# Mutating a helical minibinder against an SLH domain-containing protein

The target is an SLH domain-containing protein, or possibly one domain of it, from an unclassified Geomicrobium.

Target sequence: MTESPFADVPASNVYADVATVMKETGIMVGQQNNTIFNAGEGLTREQMASVLVRAFDLESLGGNPEVIDLNDSSDVHRENILILTEHGITQTEDQRFRPREVVNRGQMALFIDRILTNVHVE

Starting binder, 77 residues: MITLEELVEELREIYRKQLKLDDKPPNEKIKEEYEELRRRSRELRKIAKENGIPFIVVFFKAIGELEGEIVIEKLNQ

The site centers on a hydrophobic patch that includes target V51, L52, A55, F56, M108 and I112. Charged R54 and D57 lie along one edge, and loops carrying I27, M28 and E41 to L43 extend the surface. The binder lays helix 3 across the patch and loops, while helices 1 and 2 meet the charged edge.

All structures and effects on binding described here are computed predictions, and none is measured. Each trial mutates the parent sequence, meaning the best design up to that point.

## E67S

Binder E67, on helix 3, rests against target G42. With serine here, predicted binding improves greatly over the starting design, and E67S is carried forward.

S67 only grazes target G42 and L43, so new contacts do not explain the gain. A long, charged side chain may simply fit poorly so close to this loop.

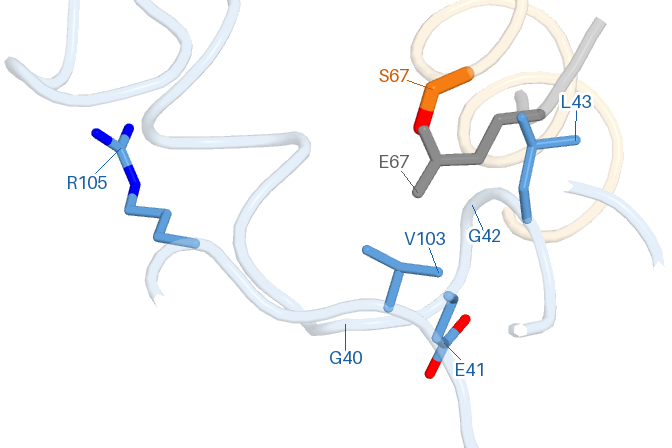
E67S beside target E41, G42 and L43, with the old side chain gray, the new one orange and target residues blue. Here and below, any dashes link polar atoms that lie close in one sampled model; only those that persist from model to model count as bonds in the text.

## R38E + F60G + G64E

Binder R38 forms a salt bridge with target D57, F60 packs against target I27, M108 and I112, and G64 makes no steady contact. The triple mutant is predicted to bind more strongly and becomes the parent sequence.

E64 now pairs with target R105, touches M28 and hydrogen-bonds to the backbone of V29 and G30. G60 gives up most of the ring's packing, and E38 lies against target R54, close to the like charge of D57. The polar contacts of E64 may outweigh these costs, but no mutation is tested alone.

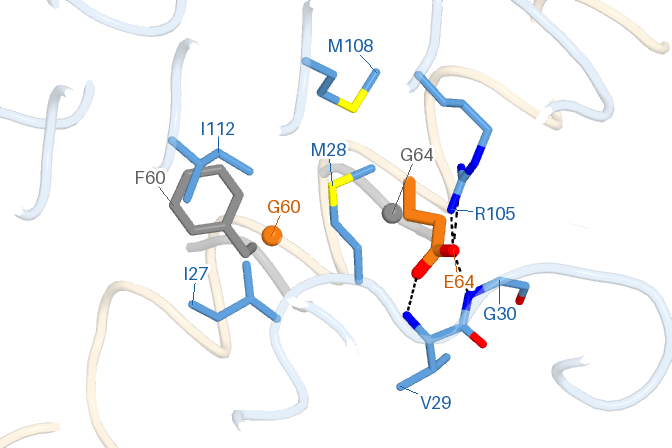
G64E and F60G near target I27, M28, V29, G30 and R105.

## E69Q + V71A

Binder E69 has no steady partner, and V71 packs against target E41. Together, the mutations are predicted to benefit binding, and both are kept.

Q69 still has no partner, and A71 still meets target E41. Nearby, binder S67 gains a hydrogen bond to the backbone of target L43, and binder K74 reaches E41. The smaller alanine may let helix 3 settle against the loop, although removing a negative charge could also contribute.

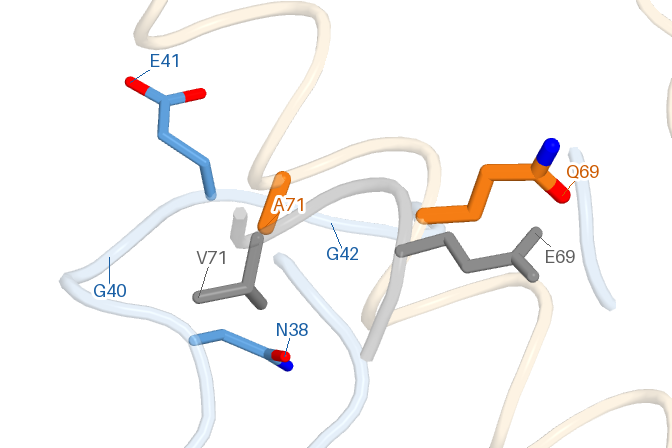
V71A and E69Q, shown with target N38, G40, E41 and G42.

## F59W

Binder F59 sits in the hydrophobic patch, against target V51, L52, A55 and F56. By the model's reckoning, the tryptophan variant is a much weaker binder than the parent sequence.

W59 reaches target M48, I112 and I115 but loses A55. Touching more residues need not mean fitting better, and the larger ring probably disturbs a site that suits phenylalanine.

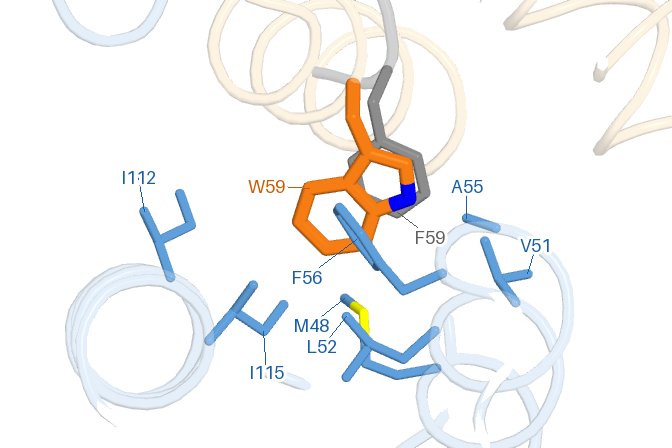
F59W among target M48, V51, L52, A55, F56, I112 and I115.

## D22N + E64Y + K74S

Binder D22 forms a salt bridge with target R54 and packs against V76 and H77. Binder E64 now touches target F37 while pairing with R105, and K74 lies against target E41. The predicted effect of the three mutations is a large loss of binding.

N22 keeps only target V76, Y64 hydrogen-bonds to R105 and the V29 backbone, and S74 still touches E41. Both salt bridges to the target arginines are gone, a plausible cause of the decline.

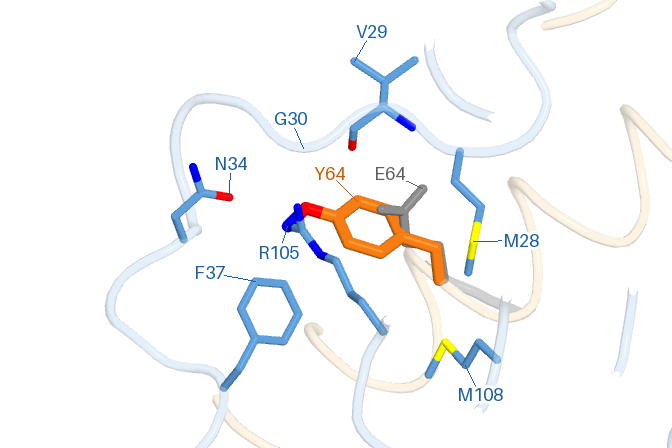
E64Y near target V29, F37 and R105.

## F59D

Aspartate replaces binder F59, the ring resting on target V51, L52, A55 and F56. Predicted binding deteriorates sharply.

The model cannot place this variant reliably, so its contacts are unknown. Burying a carboxylate among nonpolar side chains would strip its water away without supplying a partner.

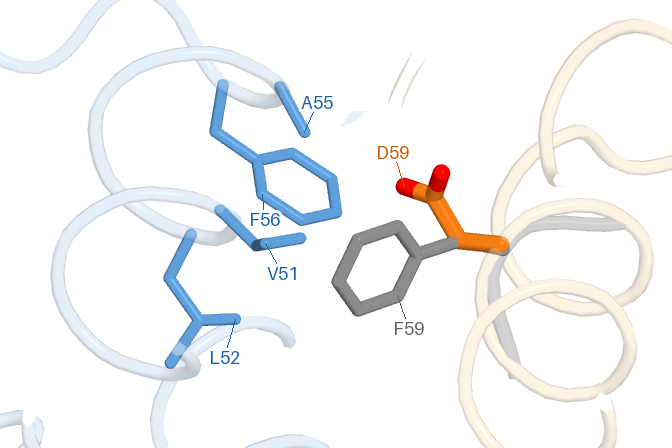
F59D overlaid on the parent's pose, with target V51, L52, A55 and F56.

## R45L + K74R

Binder R45 pairs with target D57 and hydrogen-bonds to the A55 backbone, while binder K74 touches target E41. This double mutant is expected to bind more weakly than the parent sequence.

L45 makes no steady contact, and R74 hydrogen-bonds to the backbone of target G42. Leucine can replace neither of arginine's polar interactions, making R45L the likelier cause.

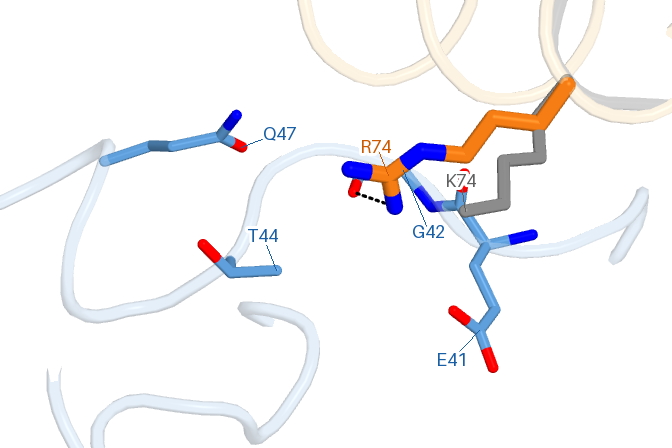
K74R beside target E41 and G42.

## I56K + E64Y + L75M

Binder I56 packs against target I27, F56, I112 and L116. Binder E64 pairs with target R105, and L75 grazes target E41. The combination is predicted to be detrimental to binding.

K56 loses target I27 and I112 and hydrogen-bonds to the backbone of I115, L116 and V119. Y64 trades the R105 salt bridge for a hydrogen bond and packing, while M75 only brushes target A39. The new hydrogen bonds apparently do not repay the lost hydrophobic fit and charge pairing.

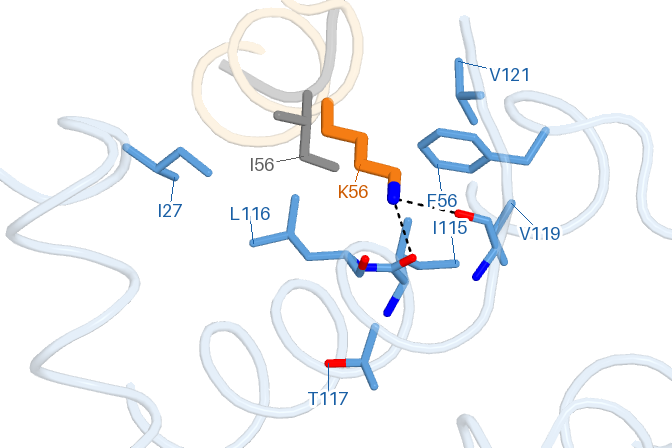
I56K with target I27, F56, I115, L116 and V119.

## Y34S + E38Y + I70A

Binder Y34 lightly touches target R54 and V76, E38 lies against R54, and I70 covers target G42 and L43. The model rates this variant a weaker binder than the parent sequence.

S34 just reaches target R54, and Y38 hydrogen-bonds to D57. A70 no longer touches target L43, and binder S67 loses its hydrogen bond to that residue's backbone. A looser grip on this loop may account for the result.

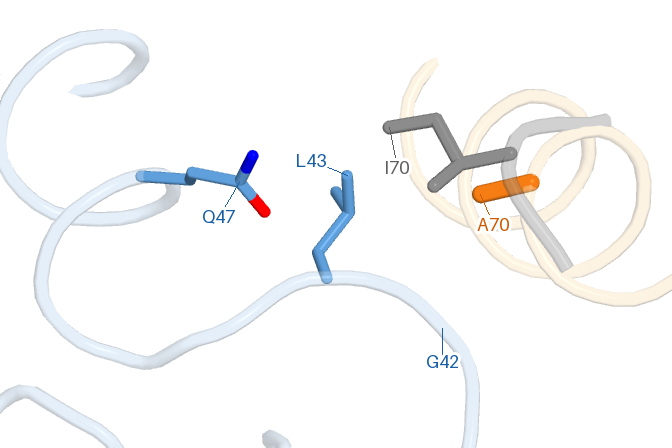
I70A next to target G42, L43 and Q47.

## Y34M

Binder Y34 has only glancing contact with target R54 and V76. Methionine leaves predicted binding about level with the parent sequence, which is retained.

M34 packs against target R54, and binder E38 forms a salt bridge with the same arginine. These additions bring no clear gain, suggesting that little depends on this part of helix 2.

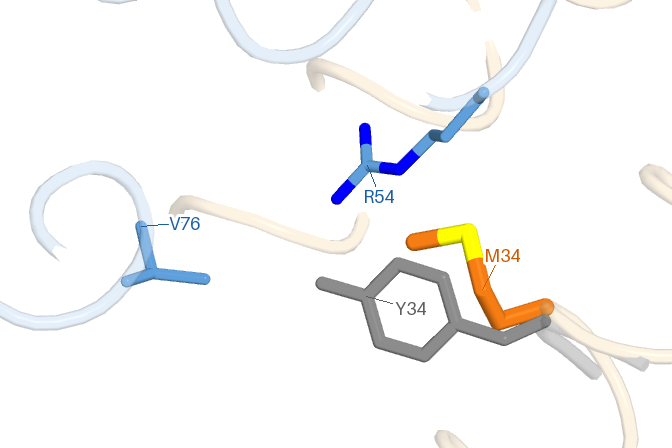
Y34M near target R54 and V76.

## E38I + F59Y + A71L

Binder E38 lies against target R54, F59 occupies the hydrophobic patch, and A71 meets target E41. Computed binding falls far below that of the parent sequence.

No dependable pose emerges. Given the other results at binder position 59, a buried tyrosine hydroxyl is a reasonable suspect, though leucine at 71 could also crowd the loop.

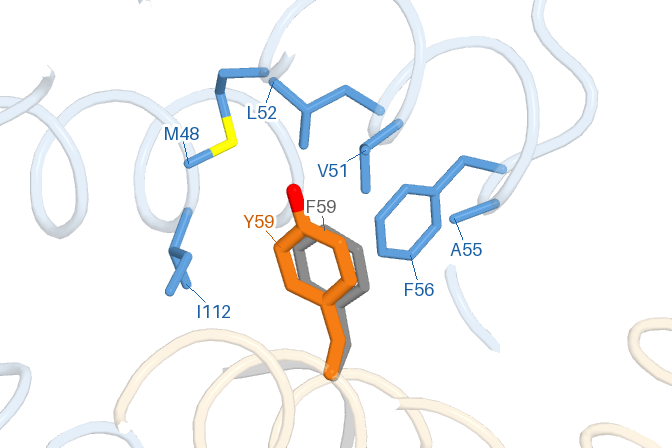
F59Y overlaid on the parent's pose, among target V51, L52, A55 and F56.

## Y34S + E64M + S67D

Binder Y34 grazes target R54 and V76, and E64 pairs with target R105. Binder S67 touches target F37 and hydrogen-bonds to N38 and the L43 backbone. The variant is predicted to bind about as strongly as the parent sequence, which stays in place.

S34 loses contact, M64 packs against target M28, R105 and M108, and D67 keeps the L43 backbone bond. The R105 salt bridge is therefore dispensable in this combination, perhaps because packing compensates. The tolerated aspartate also suggests that length, more than charge, handicapped the original binder E67.

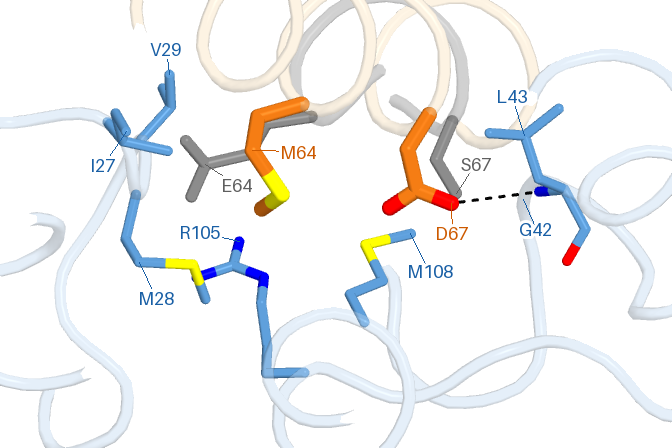
E64M and S67D with target M28, L43, R105 and M108.

## L19M + D22S + I63L

Binder L19 packs against target Q47 and V51, D22 pairs with target R54, and I63 touches target M48. These mutations are predicted to be strongly detrimental.

M19 shifts from target V51 to L43, S22 has no steady contact, and binder Y15 loses target A55. Although L63 adds packing with target L43 and M108, helix 1 appears to be less firmly anchored.

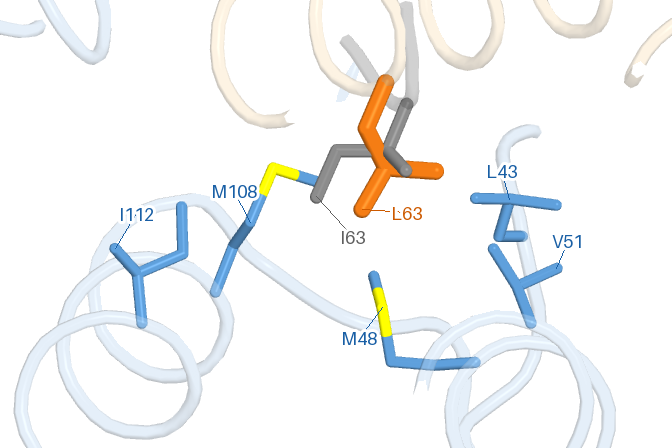
I63L among target L43, M48 and M108.

## E38S + K74T

Binder E38 sits against target R54 and near D57, while K74 touches target E41. By the model's reckoning, the variant is about as good a binder as the parent sequence, and it is not adopted.

S38 makes no steady contact, and T74 still touches target E41. Neither original charge seems essential.

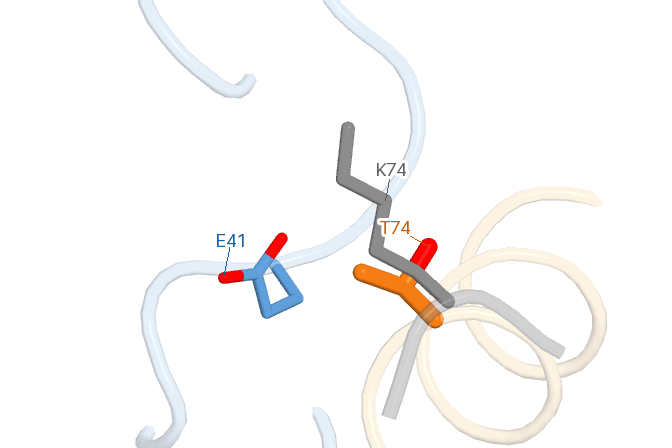
K74T beside target E41.

## Y15I + D22A + K49R

Binder Y15 packs against target V51 and A55, D22 pairs with target R54, and K49 pairs with target E122. Predicted binding is reduced relative to the parent sequence.

I15 keeps only target V51, A22 keeps only V76, and R49 touches E122 without a salt bridge. Binder E38 takes up pairing with target R54, but this seems insufficient to offset the combined losses.

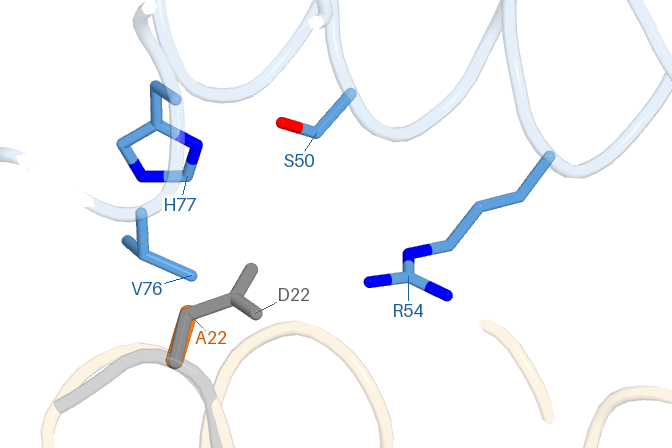
D22A with target S50, R54, V76 and H77.

## E38K

Binder E38 rests on target R54, with its negative charge close to target D57. On reversing that charge, predicted binding holds roughly steady, and the parent sequence is retained.

K38 only skims target D57. Removing an apparent repulsion achieves little, perhaps because water screens charges at this edge. This also suggests that R38E contributed little to the earlier gain.

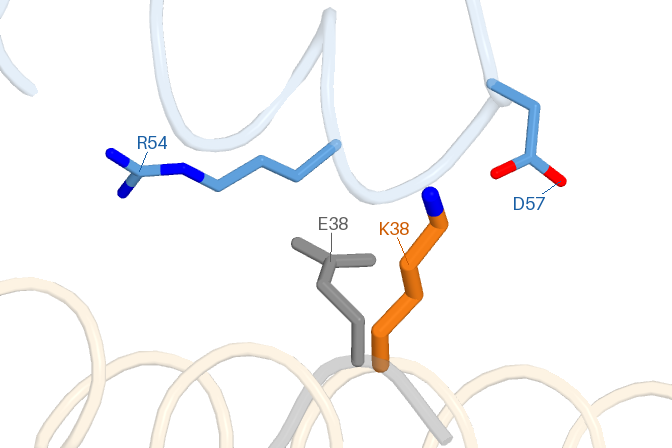
E38K near target R54 and D57.

## F55E + L75E

Binder F55 packs against target F56, and L75 grazes target E41. The double mutant is expected to bind more weakly than the parent sequence.

E55 loses target F56 and only brushes V121 and E122, while E75 has no steady contact. Lost aromatic packing is the likely cost, though adding negative charge near target glutamates may matter too.

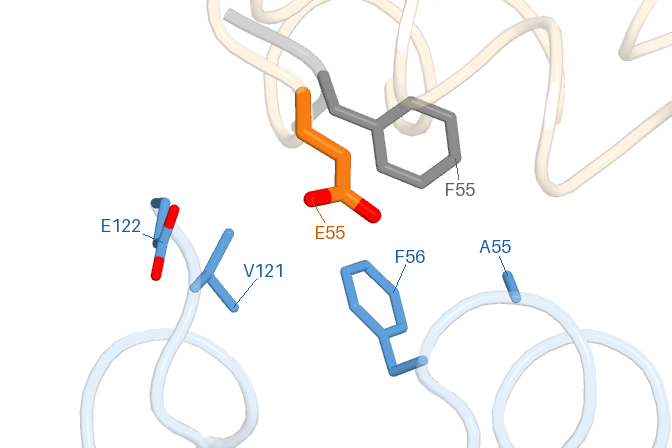
F55E near target A55, F56, V121 and E122.

## R45G + I63N

Binder R45 engages target D57 and the A55 backbone, and I63 packs against target M48. Applied together, these mutations are predicted to be severely detrimental.

The model finds no convincing arrangement for the complex. Glycine removes a polar anchor and may destabilize helix 2, while asparagine brings an amide to a hydrophobic surface. Either could be responsible.

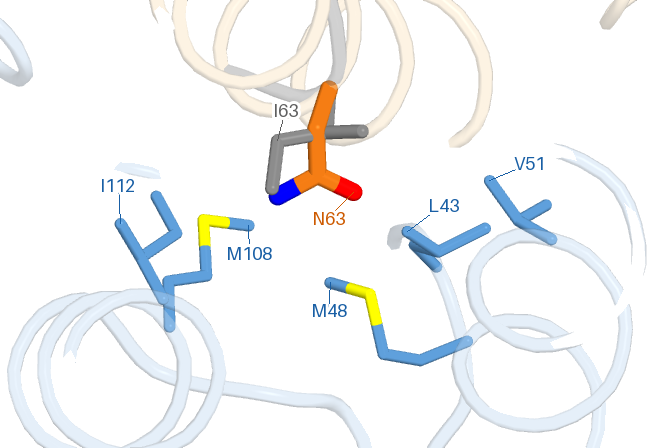
I63N overlaid on the parent's pose, with target L43, M48, V51 and M108.

## D22W + E64Y

Binder D22 and E64 form salt bridges with target R54 and R105, respectively. The model makes this variant a far weaker binder than the parent sequence.

W22 spreads over target S50, V51, V76 and H77, and Y64 hydrogen-bonds to R105 and packs against M108. Both salt bridges disappear, and binder Y15 and L19 lose some packing. As with D22N + E64Y + K74S, neutral side chains seem unable to stand in for this pair of carboxylates.

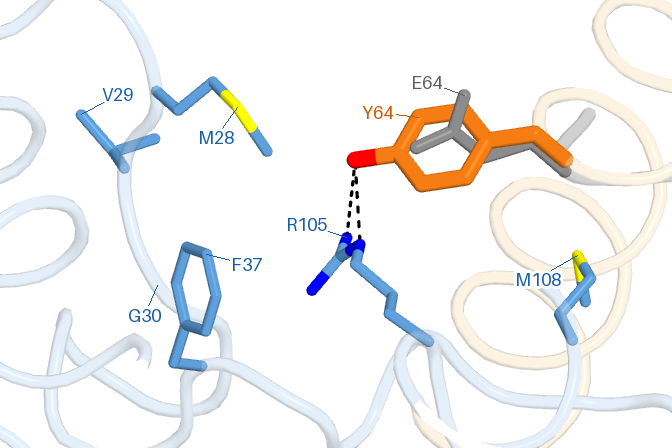
E64Y with target F37, R105 and M108.

## What the target wants from a binder

The best design carries R38E + F60G + G64E + S67's founding mutation, E67S, together with E69Q + V71A. It is predicted to bind far better than the starting design, with a confidently modelled interface.

Final binder: MITLEELVEELREIYRKQLKLDDKPPNEKIKEEYEELERRSRELRKIAKENGIPFIVVFGKAIEELSGQIAIEKLNQ

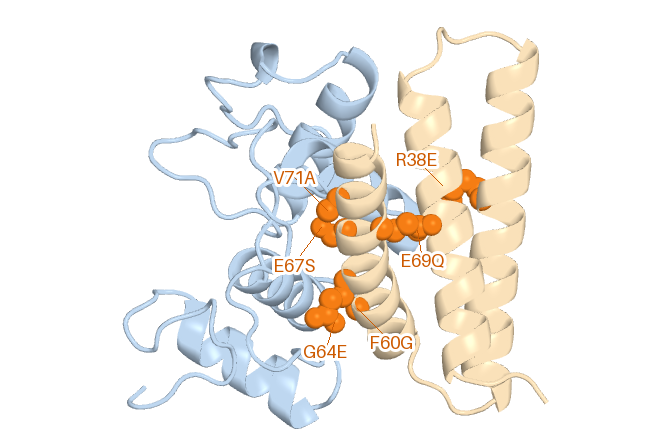
The final complex, with the target pale blue, the binder pale orange and side chains that differ from the start as orange spheres.

The predictions favor a hydrophobic center on helix 3. Binder F59 has the clearest support, since tryptophan and aspartate each cause a large predicted loss on their own. Binder F55, I56 and I63 appear best kept nonpolar, with Y15 and L19 adding cover over target V51, although these positions change only in combinations.

Around that center, the predictions favor binder D22 facing target R54, and R45 facing target D57 and the A55 backbone. Every variant lacking either residue fares worse, always with other mutations present. Binder position 64 suits glutamate opposite target R105. Methionine is tolerated there in one combination, whereas every variant with tyrosine declines.

Along the target's E41 to L43 loop, the predictions favor a short polar residue at binder position 67 and, less certainly, alanine at 71 and isoleucine at 70 to cover target L43. Binder positions 34, 38 and 74 appear permissive. The changes to avoid are a long glutamate at 67, extra bulk or charge at 59, polar residues on the hydrophobic patch, and loss of the charged anchors at 22 and 45.